# Shaping a nanobody against a Bacteroidota ribonuclease inhibitor

The target is a ribonuclease inhibitor from Bacteroidota. The site is a largely helical surface with adjoining loops, and the binder is a 117-residue nanobody whose variable loops are CDR1, CDR2 and CDR3.

Target sequence: MKINKETKALTIQGDLITDIHSFYQQINCLFMHQEDWRIGDSLDALEDLLYGNYGILKLHNGIELIWKNHQSSANALGLELTRNYYLKKIEPGSRFNKPFFKQQLAELEAGRGLTYFDKIVEIIRSHENVQLYLV

Starting nanobody: DVQLVESGGGVVQPGGSLRLSCVASGYIFSLLWLGWYRQAPGKEREKVAHINTDLRAYYADSAKGRFTISRDESKNTVYLQMNSLRPEDTAAYYCRALEVLGVGDYWGQGTLVTVSS

The predicted pose of the binder on its target:
Amino acid sequence: MKINKETKALTIQGDLITDIHSFYQQINCLFMHQEDWRIGDSLDALEDLLYGNYGILKLHNGIELIWKNHQSSANALGLELTRNYYLKKIEPGSRFNKPFFKQQLAELEAGRGLTYFDKIVEIIRSHENVQLYLV
Amino acid sequence: DVQLVESGGGVVQPGGSLRLSCVASGYIFSLLWLGWYRQAPGKEREKVAHINTDLRAYYADSAKGRFTISRDESKNTVYLQMNSLRPEDTAAYYCRALEVLGVGDYWGQGTLVTVSS
Repeated sequence: MKINKETKALTIQGDLITDIHSFYQQINCLFMHQEDWRIGDSLDALEDLLYGNYGILKLHNGIELIWKNHQSSANALGLELTRNYYLKKIEPGSRFNKPFFKQQLAELEAGRGLTYFDKIVEIIRSHENVQLYLV
Repeated sequence: DVQLVESGGGVVQPGGSLRLSCVASGYIFSLLWLGWYRQAPGKEREKVAHINTDLRAYYADSAKGRFTISRDESKNTVYLQMNSLRPEDTAAYYCRALEVLGVGDYWGQGTLVTVSS
């Protein structure tokens, strides 16, 4: 059987994304249905997925990723959710780069920072095998 | 509006090292996604490494273990430290920047790296 590696379109239902977990549920549904495992709820896991060594990206030369109702997702993964994300990174006992995340939190509070949604978009746009459309 | 100026290329013997620099201007540096690409004669341009705004670095298989990408916010500069260079690393190396809060996608003019005895 020949595998067709032409471009495939996938759709994120943005109005169904209410938190970090619900975003990764859609990603797993869209990209990992042929695998017997799932990626975790992290930006690192998303980056690793987009390298294309497993999941649907292993089977296609490229993916058109259509993010419908993206503003609803942006609001849900917006300022408040991102503030809590950074707070977890800097809490006592954390092994993350605390000075870096403290600065990120300060920029966010000043209205100049990246939300979790913005970070997802940055990651997706950094991978040439995926073309992102925000609709 | 983003301008990217690469430097640090040159001729080096196999096993040698070079450090490439790319100075970015025209956008808030901390909001730029940054990458290094290369194109050898007769070949397509390929990604070598990238570093995002939260300092996650990613490397092509050919670069892993030998190359390190980094960024210095105080100098608006992204670096590619290339160690253990091989003749197959000979290429023009290009800096790329993406505006994270915008749509800009910019390329530098390139700096030539030649690895030869």

All structures and binding effects here come from computation rather than measurement. Residues are numbered sequentially along each chain, without an antibody numbering scheme. Each round alters the current lead, the best design so far, and is compared with it.

## CDR2 and CDR3 against the target's helices

What does R56N do in CDR2?

Predicted binding is weaker, so the starting design remains the current lead. The binder's Arg56 rests against the target's Leu43 and Asp44 and forms a salt bridge with the aspartate. The shorter, neutral asparagine only grazes Asp44, which suggests that reach, positive charge or both are useful here.

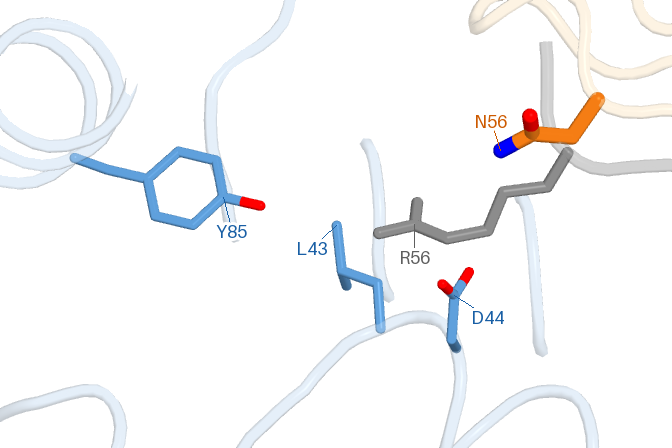
R56N is shown near the target's Leu43, Asp44 and Tyr85, with the old side chain gray, the new one orange and target residues blue. The close-ups each come from a single predicted structure, whose polar contacts are dashed; the text counts only contacts that most of the models share.

How does N52T/Y58K fare in the same loop?

It gives stronger predicted binding, and both changes are kept. The binder's Thr52 lies against the target's Glu122, as the asparagine did. At position 58, tyrosine touches the target's Glu47 and Tyr51, whereas lysine keeps Glu47, leaves Tyr51 and pairs with Asp48. A positive charge plausibly suits this acidic patch, though neither change is tested alone.

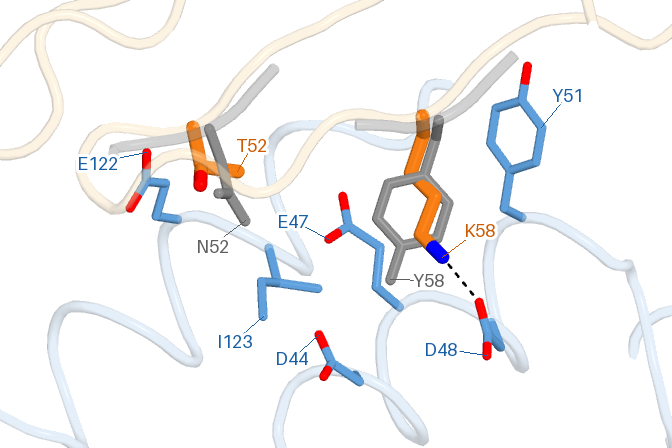
Y58K and N52T appear with the target's Glu47, Asp48, Tyr51 and Glu122.

What comes of D54N/L98V/V100I/L101V, spanning CDR2 and CDR3?

Predicted binding is far weaker, and the changes are dropped. In the current lead, the binder's Asp54 touches the target's Phe100 and forms a salt bridge with its Lys119. The binder's Val100 and Leu101 meet the target's Leu114, while its Leu98 brushes the target's Arg125. The variant cannot be placed reliably on the target, so there are no new contacts to show which change is responsible.

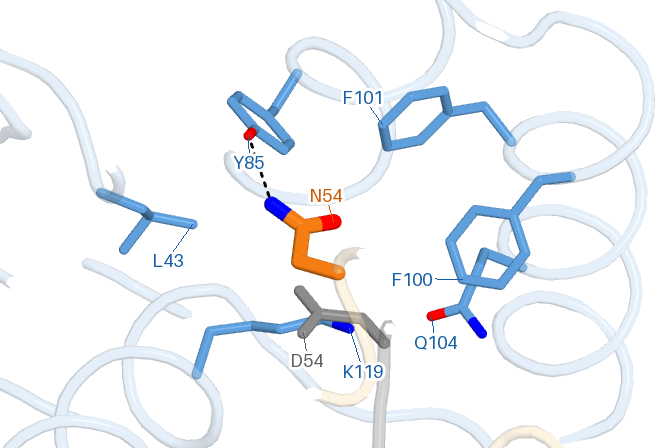
D54N is drawn among target residues including Phe100, Gln104 and Lys119.

And L55G/V100I/L101K/V103G, across the same two loops?

This round strengthens predicted binding and supplies the new lead. The binder's Lys101 keeps leucine's contact with the target's Leu114, adding a salt bridge to Asp118 and a hydrogen bond to the Gly113 backbone. The binder's Ile100 reaches Asp118 as well as Leu114 and Glu122. Its Gly55 gives up the target's Phe100, and position 103 still only skims the target's Arg125.

The nanobody also shifts, bringing its Leu31 against the target's Arg112 and Gly113 and breaking the bridge from its Lys58 to Asp48. A closer CDR3 fit around Asp118 is a reasonable explanation for the gain, but the credit belongs to the whole set.

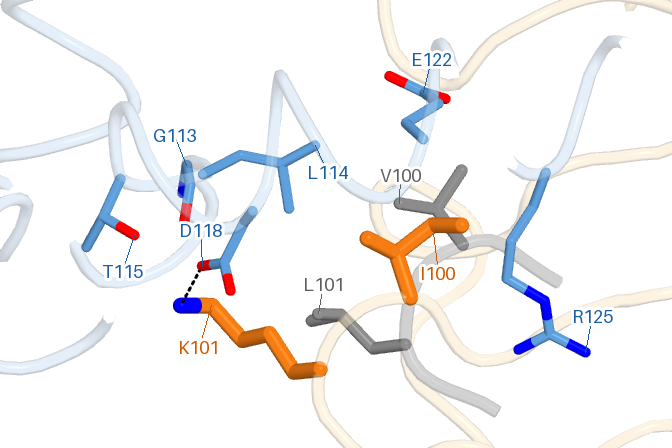
V100I and L101K are shown with the target's Gly113, Leu114, Asp118 and Glu122.

Does A57T in CDR2 make a difference?

Predicted binding is about the same, and alanine stays. Neither side chain makes a lasting contact with the target, which fits the lack of effect.

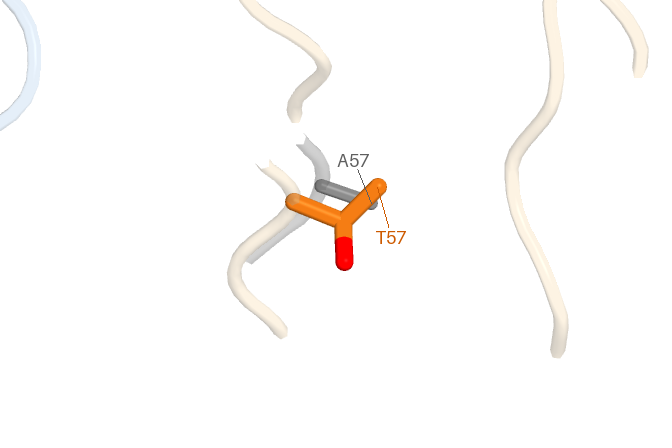
A57T is shown with no target residue close enough to draw.

What happens with G103E in CDR3?

The result is much weaker predicted binding, so glycine is retained. The binder's Gly103 grazes the target's Arg125, but glutamate forms no steady contact with that arginine or anything else on the target. The contacts do not explain so large a loss, though an extra negative charge may be unwelcome near a generally acidic site.

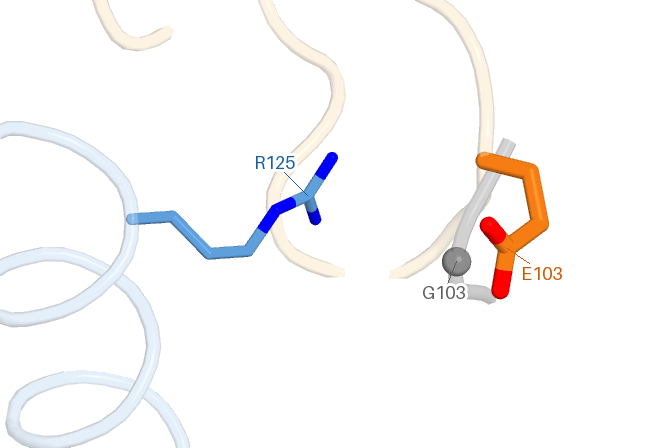
G103E appears beside the target's Arg125.

## The binder's loops around the target's Glu122

Where does S30I/T53S/D54G/I100T, involving all three loops, take the design?

Predicted binding becomes far weaker, and the current lead stands. The binder's Gly54 loses the salt bridge to the target's Lys119. Its Ser53 preserves the hydrogen bonds to the target's Glu122 but lacks threonine's packing against Glu122 and Leu114.

In the shifted pose, the binder's Ile30 meets the target's Phe100, Gln103 and Gln104, and its Thr100 gains a hydrogen bond to Glu122. Meanwhile, framework Tyr37 loses one to the target's Glu128. The new contacts apparently fail to repay the losses.

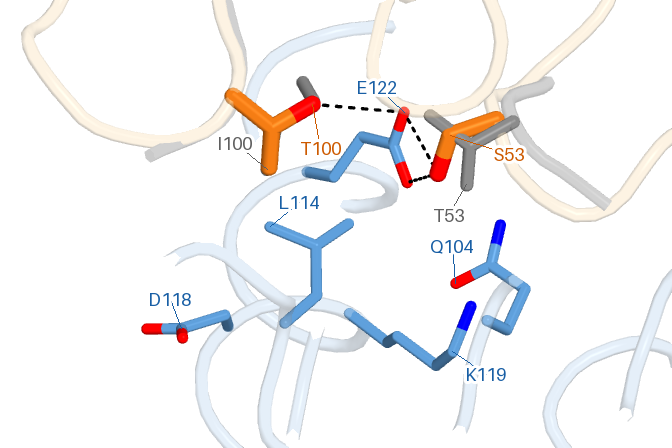
T53S and I100T are shown near the target's Leu114, Asp118, Lys119 and Glu122, with the old binder laid onto the new pose.

What is the effect of L31V/W33Q/T53I/G103A?

It greatly weakens predicted binding and is discarded. Beforehand, the binder's Leu31 lies against the target's Arg112 and Gly113, its Trp33 covers the target's Glu122 and Ser126, and its Thr53 hydrogen-bonds to Glu122. No dependable pose emerges afterward. Removing the tryptophan ring and threonine hydroxyl could undermine this patch, but the four changes cannot be separated.

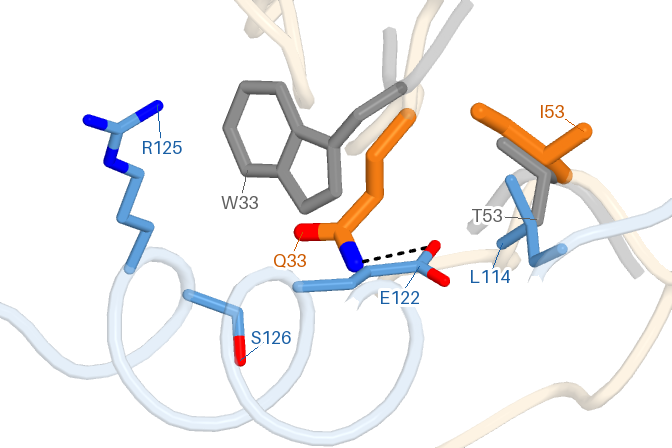
T53I and W33Q appear with the target's Leu114, Glu122, Arg125 and Ser126.

## CDR3, CDR1 and the target loop around Leu114

How does CDR3 respond to K101P?

Predicted binding is weaker, so lysine stays. The binder's Lys101 engages the target's Gly113, Leu114 and Asp118, while proline holds none of them. Its short, uncharged ring probably cannot span the gap, and may also constrain the loop.

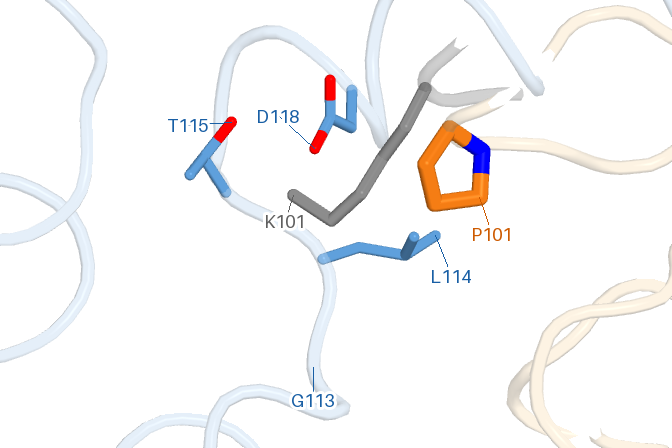
K101P is drawn with the target's Gly113, Leu114, Thr115 and Asp118.

What about K101R at the same position?

This also gives weaker predicted binding and is not kept. Arginine retains the salt bridge to the target's Asp118 and the hydrogen bond to its Gly113 backbone, but no longer lies against Leu114. Charge alone therefore seems insufficient, and the fit of lysine's hydrocarbon stretch may matter too.

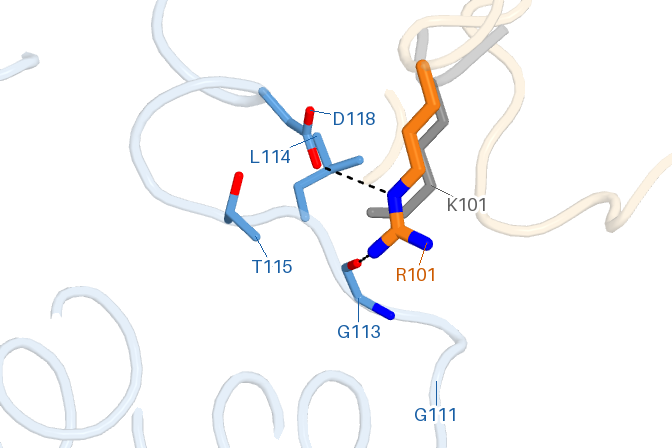
K101R is shown near the target's Gly113, Leu114 and Asp118.

What does E99D bring to CDR3?

Predicted binding is stronger, and the variant becomes the current lead. Both acidic side chains make only glancing contact with the target's Arg125, and the binder's Lys101 loses its hydrogen bond to the target's Gly113. The contacts leave this gain unexplained.

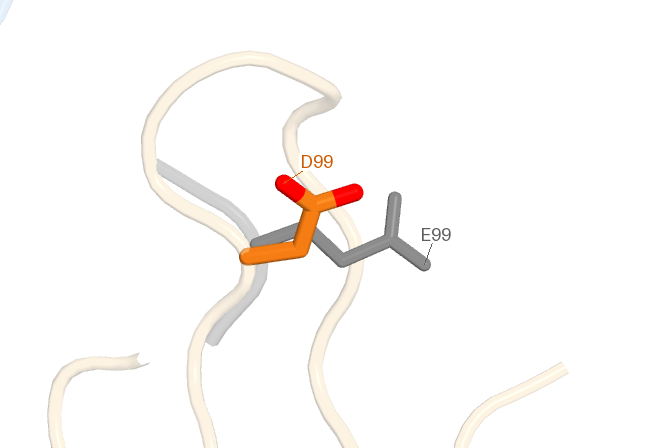
E99D appears alone, with no target residue near enough to be drawn.

How does L31I play out in CDR1?

It weakens predicted binding, so leucine remains. The binder's Leu31 touches the target's Arg112 and Gly113, whereas isoleucine touches Arg112 and Leu114. Although the binder's Lys101 regains its hydrogen bond to Gly113, a side chain branching closer to the backbone may fit this target loop less well.

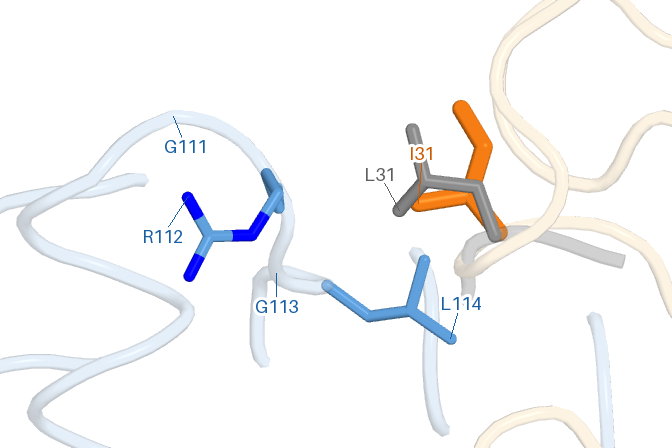
L31I is shown beside the target's Gly111, Arg112, Gly113 and Leu114.

## The surface around the target's Glu47 and Arg125

What follows from G55L/K58R/D99V/G102R in CDR2 and CDR3?

Predicted binding comes out weaker, and none of the four is kept. The binder's Leu55 recovers contact with the target's Phe100. Its Arg58 keeps the salt bridge to the target's Glu47, adds one to Asp48 and touches Tyr51. In CDR3, however, neither Val99 nor Arg102 holds the target steadily, and Leu98 loses its packing against the target's Arg125. A cost in CDR3 may outweigh the extra CDR2 contacts, although this round isolates neither.

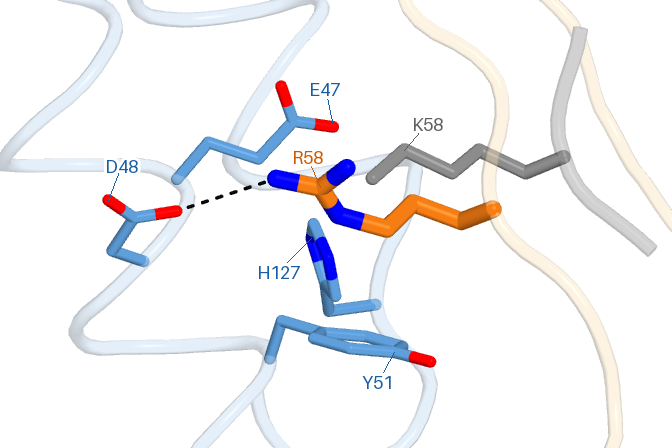
K58R appears with the target's Glu47, Asp48, Tyr51 and His127.

What does L98Y do in CDR3?

Predicted binding is far weaker, leaving the current lead in place. The binder's Leu98 rests against the target's Arg125, and the tyrosine variant yields no trustworthy pose. The larger, rigid ring may not fit the space that leucine occupies.

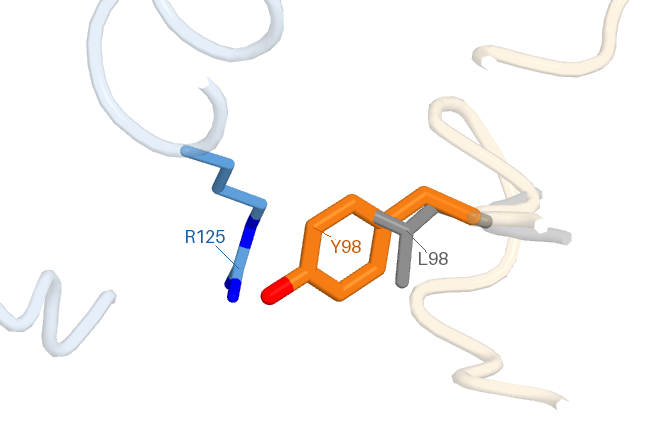
L98Y is drawn next to the target's Arg125.

And what does T52Y do in CDR2?

It makes predicted binding stronger and is carried forward. The binder's Thr52 touches only the target's Glu122. Tyrosine also lies against Glu47, Ile123 and Ser126, and hydrogen-bonds to Glu47 and Ser126. Its ring seems to fill space that threonine leaves open while placing a hydroxyl among polar partners. Elsewhere, the binder's Arg96 gains a salt bridge to the target's Glu128, and its Trp33 loses a hydrogen bond to Ser126.

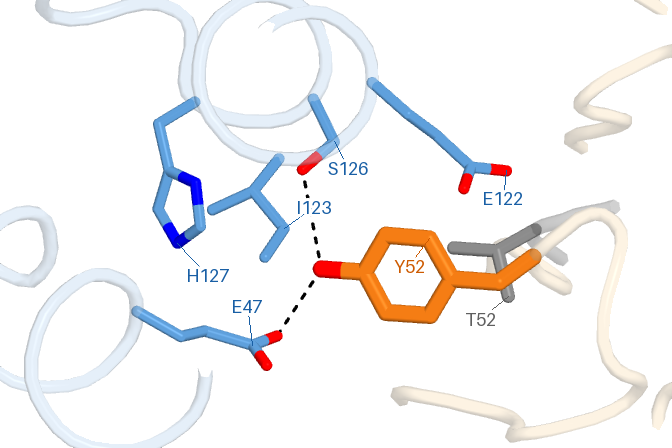
T52Y is shown among the target's Glu47, Glu122, Ile123, Ser126 and His127.

## The interface as a whole

The best design overall carries N52Y/L55G/Y58K/E99D/V100I/L101K/V103G. Its predicted binding is far stronger than the starting nanobody's, and its interface is modelled with confidence.

Final nanobody: DVQLVESGGGVVQPGGSLRLSCVASGYIFSLLWLGWYRQAPGKEREKVAHIYTDGRAKYADSAKGRFTISRDESKNTVYLQMNSLRPEDTAAYYCRALDIKGGGDYWGQGTLVTVSS

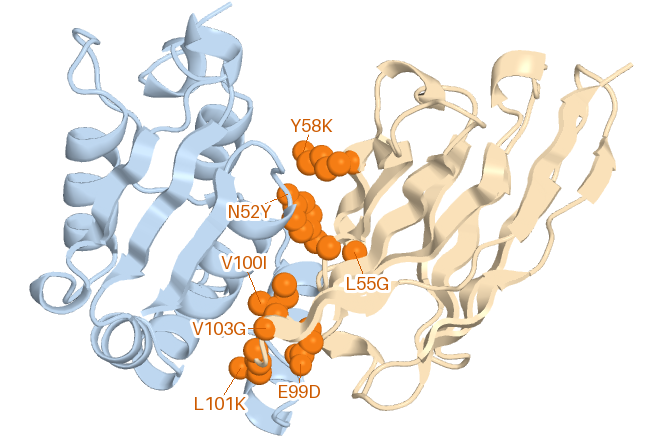
The whole final complex shows the target in pale blue and the binder in pale orange, with side chains that differ from the start as orange spheres.

What does this target want from a binder?

The predictions favor a well-packed center around the target's Glu122 and Ser126, with tyrosine at binder position 52. The binder's aromatic Trp33, hydrogen-bonding Thr53 and hydrophobic Ile100 complete that patch, though they are tested only in combinations. On either side, leucine is preferred at binder positions 31 and 98.

They also favor well-placed charges. The binder's Arg56 and Lys58 pair with the target's Glu47, and its Lys101 combines a bridge to the target's Asp118 with packing against Leu114. The binder's Asp54 and Arg96 meet the target's Lys119 and Glu128, respectively. Aspartate is preferred to glutamate at binder position 99, for reasons that remain unclear.

The binder substitutions to avoid are asparagine at 56, proline or arginine at 101, isoleucine at 31 and especially tyrosine at 98 or glutamate at 103. Neither a similar side chain nor added contacts guarantee that predicted binding holds up.